Researcher: An arginine sits on a helix of our target, a HEPN domain-containing protein from Pseudomonas, with two aromatic rings of a nanobody lying against it.

The target sequence is: MLLRTRSAIDECELHLNDSGAWNTEVESYLTQYILVILCADVQQTVYKLLDARISDSKSKDLGLKSFAYSMGVRCLRSFVKSELSKFLALFGDDVRESFNARLDDRVVTTYNNAVSKRHDVAHNSGVTTTFRELSDIYLSAVTILQAMDASLNRVGAGE

The starting nanobody is: QVQLVESGGGLVQAGGSLRLSCTASGRYFRALNMAWFRQAPGKERDRVSAISAGGKDTWYHDSVKGRFTISRDNAKNTVYLQMNSLKPEDTAVYYCAASFDLSARRESDYDYWGQGTQVTVSS

In silico complex, binder last:
């Protein structure tokens, strides 16, 4: 889950340690880079979860499945928690309720702050997020996406 | 990098109980889906139980349902397997396994493994 983001955090941390570049502009640039990776990684993961859910349908109509996937992707313009929750309600109110019940306010706040700052990162190099916050941001994003997966499939650890 | 270390194995009489522990290194334990596998001599490694990263979803192999309970403590980076009403058939090396993939089920789906702990159930 979010492998590109996890790998980037670990690799950049090794670089900061080895180079002694903590508390420098290099740390800030690496932090901004990882936030961009995170947003792309989240988007791709949401699309994979949607594709997996559509593929699990008993329907054999490949054209309908392709249409449903394409329309779902087109509906998802923002990946903040409230937009994911709204999207999940299209599968039923019970899916949305299961998603919301798996999350707490701290996780949601941490996640939303990270994904909403994508425009700030692309526009402004002075982002307030620190590199040391990225592990908690990663864990919060994983929690959101695992909650989405569980609510869509209603099965966590099962067969 | 995740390292898994099992403990709590040993020799026990049939009908007895053991609690296995698996402690994970690193900062990503809360994102890991955890499972217990076992391998008896001359047999393949089979999944015994699994627990999701959030701890809300659990799975048990039919041969252990009602006897084994999986749990996790995210504050201690530890997953547990409480094994009650043990039978000689439960004799195996028990392995802790981890994956970031919620749909992991087969041995090949798990990226991180412990070295195993021996459980021996005598008649």
């Amino acid at each position: 889950m979010l492998l590109r983001t996890r790998s980037a955090i670990d690799e950049c941390e090794l670089h900061l340690n080895d180079s002694g570049a903590w508390n420098t502009e290099v740390e800030s640039y690496l932090t901004q880079y990882i936030l961009v990776i995170l947003c792309a990684d989240v988007q791709q993961t949401v699309y994979k979860l949607l594709d997996a859910r559509i593929s699990d349908s008993k329907s054999k109509d490949l054209g309908l499945k392709s249409f449903a996937y394409s329309m779902g992707v087109r509906c998802l313009r923002s990946f903040v928690k409230s937009e994911l929750s709204k999207f999940l309600a299209l599968f039923g109110d019970d899916v949305r309720e299961s998603f919301n019940a798996r999350l707490d306010d701290r996780v949601v706040t941490t996640y939303n702050n990270a994904v909403s700052k994508r425009h700030d990162v692309a526009h402004n190099s002075g982002v307030t997020t620190t590199f040391r916050e990225l592990s908690d941001i990663y864990l919060s994003a994983v929690t959101i996406l695992q909650a989405m997966d569980a609510s869509l499939n209603r099965v966590g650890a099962g067969e | 990098q995740v390292q898994l270390v099992e403990s709590g194995g040993g020799l026990v009489q049939a009908g007895g109980s053991l609690r296995l522990s698996c402690t994970a290194s690193g900062r990503y334990f809360r994102a890991l889906n955890m499972a217990w596998f076992r391998q008896a001599p001359g047999k393949e490694r089979d999944r015994v139980s699994a627990i999701s990263a959030g701890g809300k979803d659990t799975w048990y192999h039919d041969s252990v349902k009602g006897r084994f309970t999986i749990s996790r403590d995210n504050a201690k980076n530890t997953v547990y397997l409480q094994m009650n009403s043990l039978k000689p058939e439960d004799t195996a090396v028990y392995y802790c396994a981890a994956s970031f993939d919620l749909s992991a089920r087969r041995e090949s789906d798990y990226d991180y493994w412990g070295q195993g702990t021996q459980v021996t159930v005598s008649s």

Modeller: That is target Arg6, and the rings are binder Tyr28 in loop CDR1 and Phe100 in CDR3. Numbering is sequential along each chain, with no antibody scheme. Every structure and binding effect here is computed, not measured.

Researcher: Would you keep or drop a mutant with glycine in place of Ser52 and serine in place of Phe100?

Modeller: Drop it; predicted binding suffers badly. Phe100 rests against target Met1 and Arg6, while Ser52 in CDR2 only grazes target Ala157. Losing the ring may be the larger cost, but the mutant has no reliable pose to inspect.

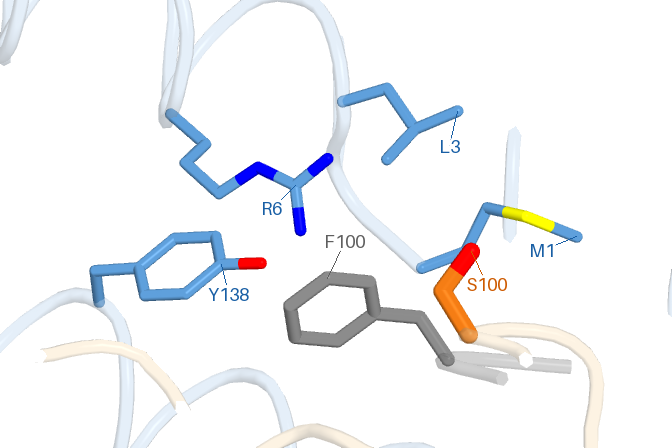
Serine in place of Phe100 near target Met1 and Arg6, with the old side chain gray, the new orange and target residues blue. Here and below, any dashes link polar atoms that lie close in one sampled model; only those that persist from model to model count as bonds in the text.

Researcher: Does valine in place of Tyr28, with glutamine in place of Lys56, make a poorer binder?

Modeller: Yes, a far poorer one in prediction. Tyr28 lies against target Arg6 and Tyr138 and hydrogen-bonds to Asp10, a bond valine's side chain cannot make. Lys56 in CDR2 leans on target Arg102. The mutant cannot be placed confidently.

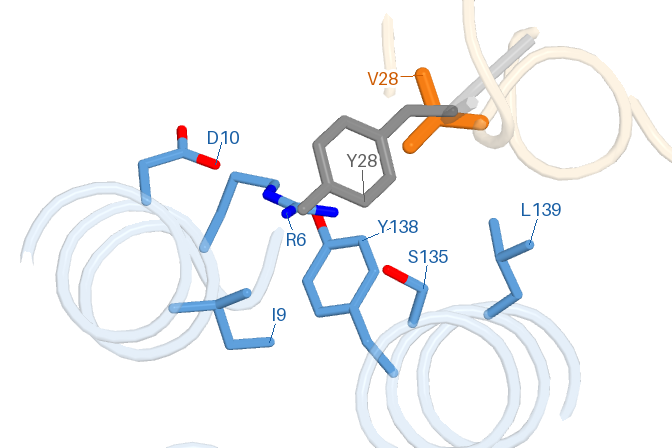
Valine in place of Tyr28, near target Arg6, Asp10 and Tyr138.

Researcher: Gain, loss or no change from histidine in place of Ala53 and lysine in place of Trp59, both in CDR2?

Modeller: A large predicted loss. Ala53 brushes target Gln146, and Trp59 covers target Ala157 and Gly158. Histidine may crowd its site, or lysine may miss the ring's broad packing, but no dependable structure settles it.

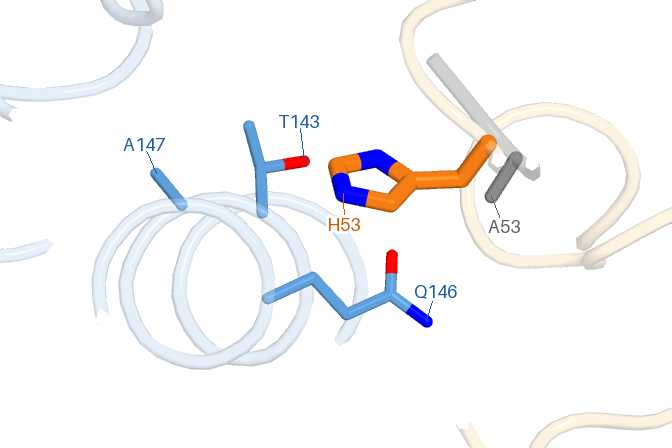
Histidine in place of Ala53, near target Thr143 and Gln146.

Researcher: Keep or drop lysine in place of Arg27 with isoleucine in place of Arg105?

Modeller: Either way; predicted binding hardly shifts, so the starting design stays. In CDR1, lysine preserves the salt bridge to target Glu13 and the hydrogen bond to Ser135, but loses Asp10. In CDR3, isoleucine gives up a backbone bond to target Gly158. A new bridge from binder Arg30 to target Asp136 may compensate.

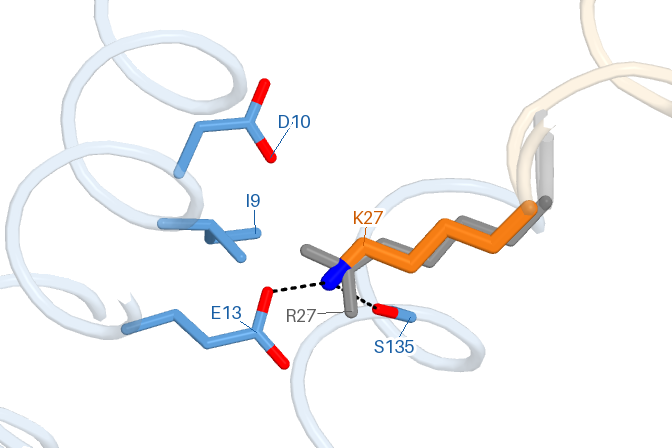
Lysine in place of Arg27, near target Asp10, Glu13 and Ser135.

Researcher: Is the binder poorer with glutamate in place of Tyr28 and asparagine in place of Leu102?

Modeller: Yes, it is predicted to be much poorer. The tyrosine ring goes, along with a CDR3 leucine that nestles against target Asp149, Ala150 and Gly156. Polar substitutes may pack less well, though the new contacts are too uncertain to describe.

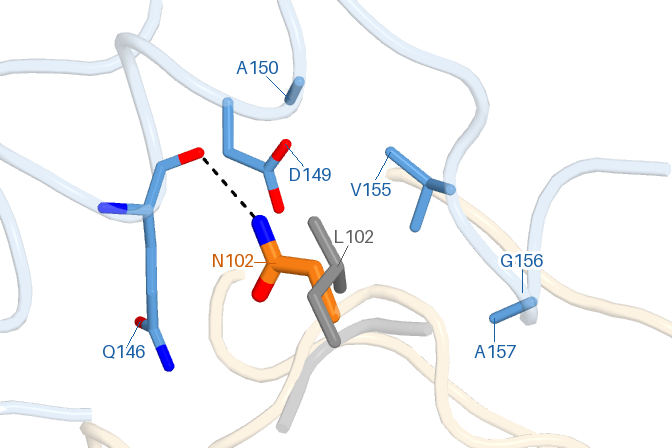
Asparagine in place of Leu102, near target Asp149, Ala150 and Gly156.

Researcher: Gain, loss or no change from threonine in place of Gly54 and phenylalanine in place of Lys56?

Modeller: A predicted gain, and both CDR2 replacements enter the best design so far. Threonine lightly touches target Thr143, where glycine has no steady partner. Phenylalanine extends lysine's contact with target Arg102 to Ala101. Removing a positive charge beside that arginine plausibly helps.

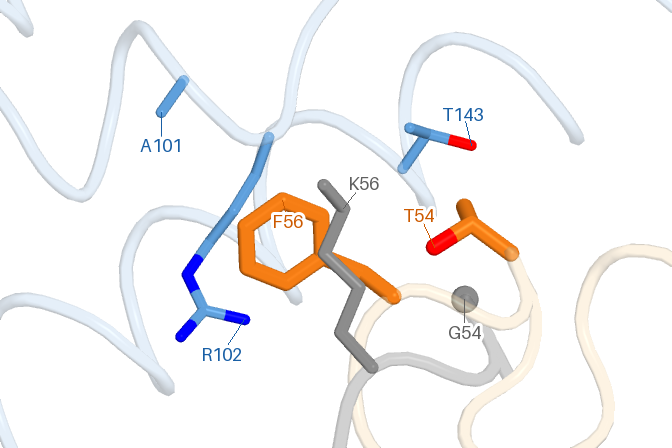
Phenylalanine in place of Lys56 and threonine in place of Gly54, near target Ala101, Arg102 and Thr143.

Researcher: Would you keep aspartate in place of Tyr28 with methionine in place of Phe100, or drop them?

Modeller: Either way; modelled binding is about the same, and neither is carried forward. Aspartate trades tyrosine's contacts with target Asp10 and Tyr138 for a salt bridge to Arg6 and packing against Leu139, perhaps an even exchange. Methionine leaves target Arg6 for Met1 and Val142.

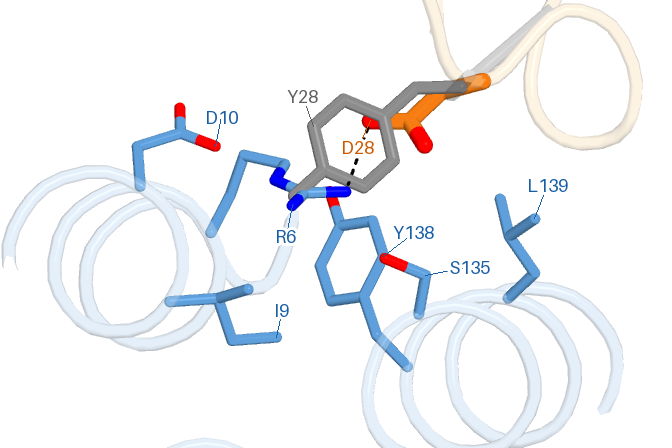
Aspartate in place of Tyr28, near target Arg6, Asp10 and Leu139.

Researcher: Is a mutant with phenylalanine in place of Tyr28 and tyrosine in place of Ser103 poorer than the best design so far?

Modeller: Yes, far poorer, as computed. Phenylalanine still meets target Arg6 and Tyr138 but lacks the hydroxyl that bonds to Asp10. Tyr103 presses on target Val155, which serine only skims, and binder Phe100 loses its backbone bond to target Gln146. Either replacement could be responsible.

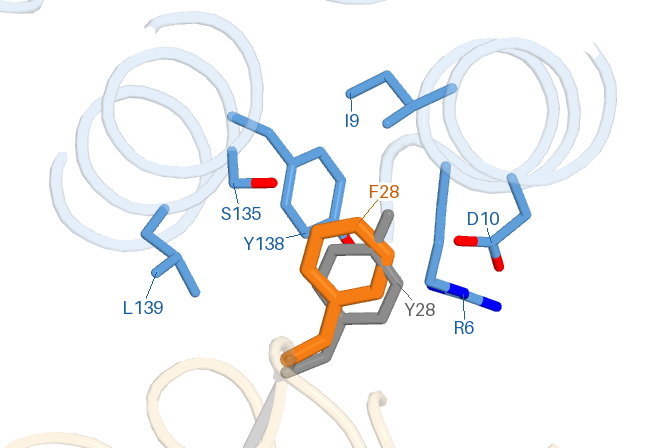
Phenylalanine in place of Tyr28, near target Arg6, Asp10 and Tyr138.

Researcher: Gain, loss or no change from threonine in place of Ser52 and proline in place of Ala104?

Modeller: A predicted gain, so both stay. Neither new residue touches the target steadily, and the old ones scarcely do, so the effect may come through loop shape. Binder Asn33 now hydrogen-bonds to target Gln146, while binder Ala31 and Phe100 lose their backbone bonds to it. An unfavorable pairing of binder Asp101 with target Asp149 also disappears.

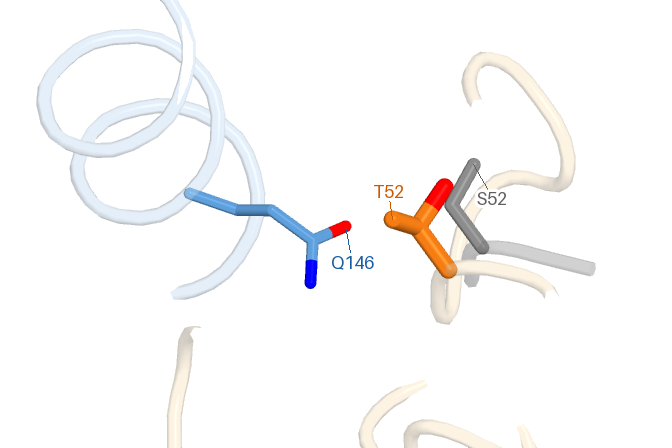
Threonine in place of Ser52, near target Gln146.

Researcher: Keep or drop tryptophan in place of Tyr28 with serine in place of Ala53?

Modeller: Keep both; predicted binding improves. Tryptophan retains the packing on target Arg6 and Tyr138 and the hydrogen bond to Asp10, and adds Ile9 and Ser135. A wider ring that still donates a hydrogen bond seems to suit this patch. Ser53 only brushes target Val142 and Gln146, but may contribute.

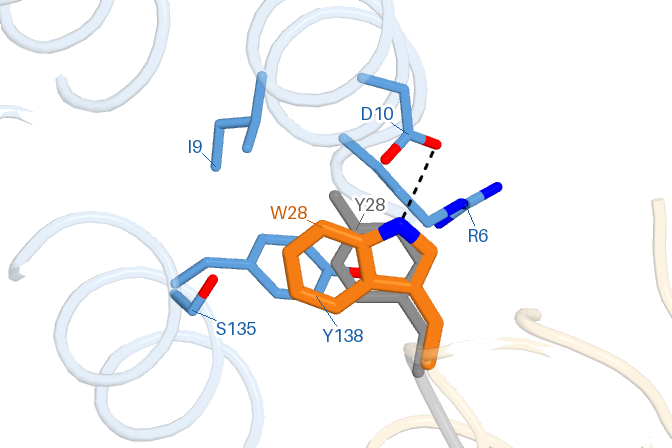
Tryptophan in place of Tyr28, near target Arg6, Ile9, Asp10 and Tyr138.

Researcher: Does tyrosine in place of Thr54, with glutamine in place of Asp57, give a poorer binder?

Modeller: Yes, by a wide predicted margin. Aspartate's salt bridge to target Arg102 becomes a hydrogen bond. Tyrosine meets target Thr143 as threonine does, but binder Phe56 comes away from target Ala101 and Arg102. Lost charge or added bulk may unseat CDR2.

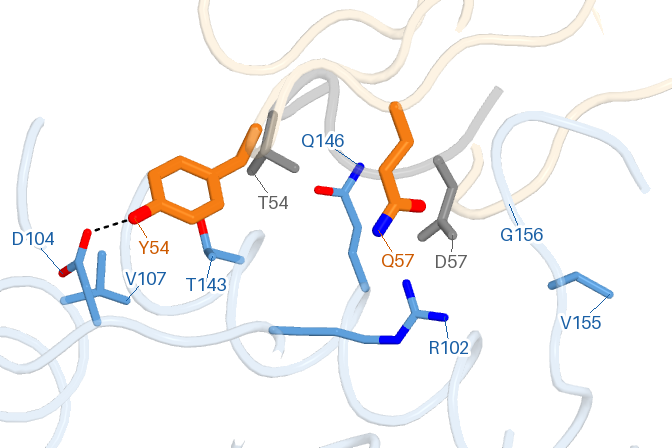
Tyrosine in place of Thr54 and glutamine in place of Asp57, near target Arg102 and Thr143.

Researcher: Gain, loss or no change from tyrosine in place of Leu102 and tryptophan in place of Ser103?

Modeller: A predicted loss. By now binder Leu102 fits against target Leu49, Leu145, Gln146 and Asp149. Tyrosine retains only Asp149, reaching target Met1 and Thr45 instead. Tryptophan's new packing on target Val155 apparently cannot repay the lost hydrophobic fit.

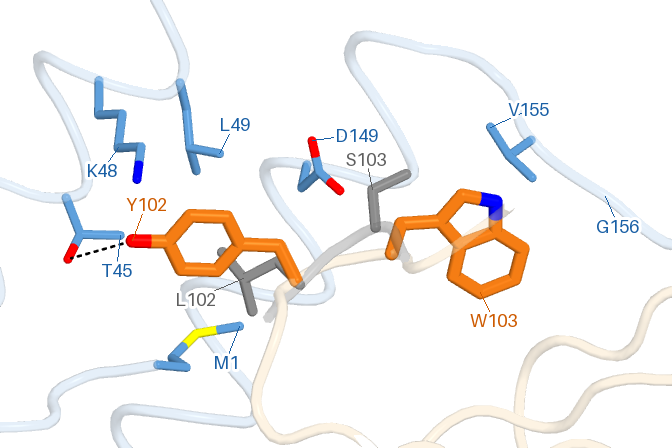
Tyrosine in place of Leu102 and tryptophan in place of Ser103, near target Leu49, Asp149 and Val155.

Researcher: Keep or drop leucine in place of Ala31 with tyrosine in place of Phe56?

Modeller: Drop them; predicted binding falls sharply. Leucine adds target Leu139 to alanine's contacts with Tyr138 and Val142, and tyrosine keeps phenylalanine's partners. Binder Leu102 loses target Leu49, but the contacts do not readily explain so large a fall.

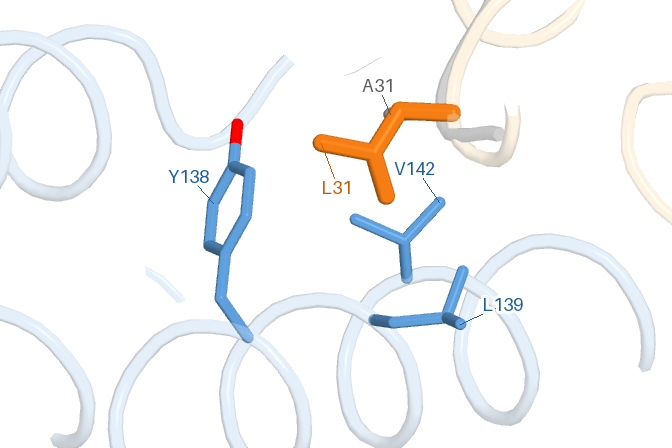
Leucine in place of Ala31, near target Tyr138, Leu139 and Val142.

Researcher: Is the binder poorer with lysine in place of Arg30 and isoleucine in place of Thr52?

Modeller: No, it is predicted to be equivalent, and the best design so far stands. Lysine lies on target Leu139 as arginine does, probably through its similar hydrocarbon stem. Isoleucine swaps the contact threonine now makes with target Gln146 for Ala157.

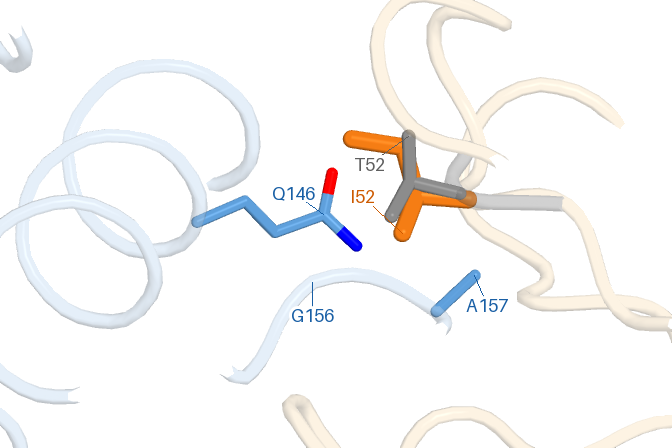
Isoleucine in place of Thr52, near target Gln146 and Ala157.

Researcher: Gain, loss or no change from tryptophan in place of Arg27 and tyrosine in place of Phe100?

Modeller: A loss, in prediction. Arg27 forms salt bridges with target Asp10 and Glu13 and bonds to Ser135, whereas tryptophan merely grazes Asp10. Tyr100 keeps the contact with target Arg6, so the missing positive charge is the likelier cause.

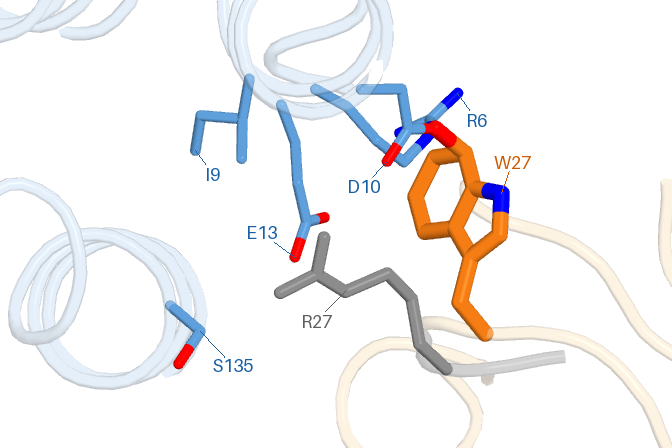
Tryptophan in place of Arg27, near target Asp10, Glu13 and Ser135.

Researcher: Keep or drop glycine in place of Arg30 with valine in place of Ala31?

Modeller: Drop them; modelled binding suffers. Glycine nearly abandons target Leu139, although valine picks it up alongside Tyr138 and Val142. Glycine may loosen CDR1, or valine may be too bulky so near the helix.

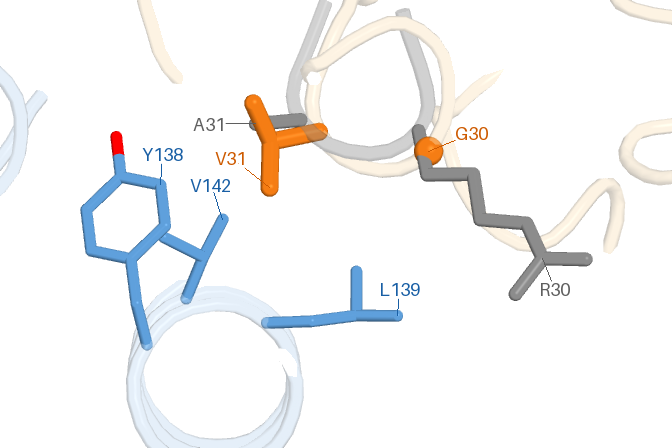
Valine in place of Ala31 and glycine in place of Arg30, near target Tyr138, Leu139 and Val142.

Researcher: Does threonine in place of Ser53, with glutamate in place of Asp57, make a poorer binder?

Modeller: Yes, it is expected to be poorer. Threonine turns a light touch on target Gln146 into a hydrogen bond, and glutamate keeps the bridge to target Arg102. Yet binder Ala31 and Thr54 lose target Val142 and Thr143, suggesting that the larger side chains nudge the loops away.

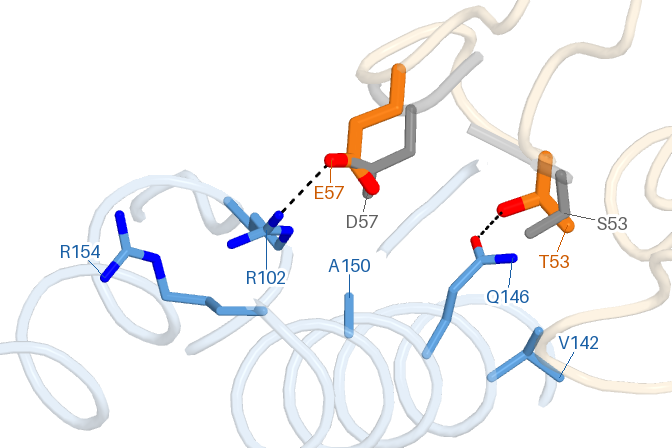
Glutamate in place of Asp57 and threonine in place of Ser53, near target Arg102, Val142 and Gln146.

Researcher: Which design is best overall?

Modeller: The one carrying Trp28, Thr52, Ser53, Thr54, Phe56 and Pro104. It is predicted to bind far better than the start, with a confidently modelled interface.

Its sequence is: QVQLVESGGGLVQAGGSLRLSCTASGRWFRALNMAWFRQAPGKERDRVSAITSTGFDTWYHDSVKGRFTISRDNAKNTVYLQMNSLKPEDTAVYYCAASFDLSPRRESDYDYWGQGTQVTVSS

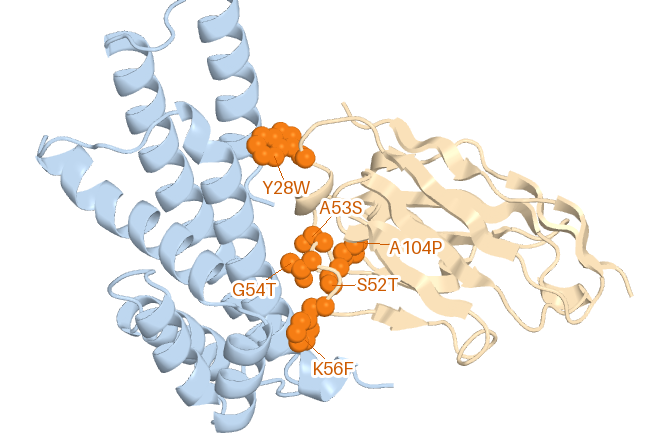
The whole final complex, with the target pale blue, the binder pale orange and side chains that differ from the start as orange spheres.

Researcher: What does this target want from a binder?

Modeller: The replacements come in pairs, so preferences at single positions are inferences. In CDR1, the predictions favor a positive charge at 27 facing target Asp10 and Glu13, and tryptophan at 28, which both packs broadly and bonds to Asp10. They also favor a long side chain at 30 and a small alanine at 31, against the target helix bearing Tyr138, Leu139 and Val142. Binder Asn33 adds a hydrogen bond to target Gln146.

In CDR2, they favor compact residues at 53 and 54, with phenylalanine at 56 and aspartate at 57 to give target Arg102 a ring and an opposite charge. In CDR3, they favor Phe100 against target Arg6, leucine at 102 against target Leu49 and Leu145, and proline at 104, perhaps for loop shape.

They argue against extra bulk at binder positions 31, 102 and 103, and against removing the charges at 27 and 57.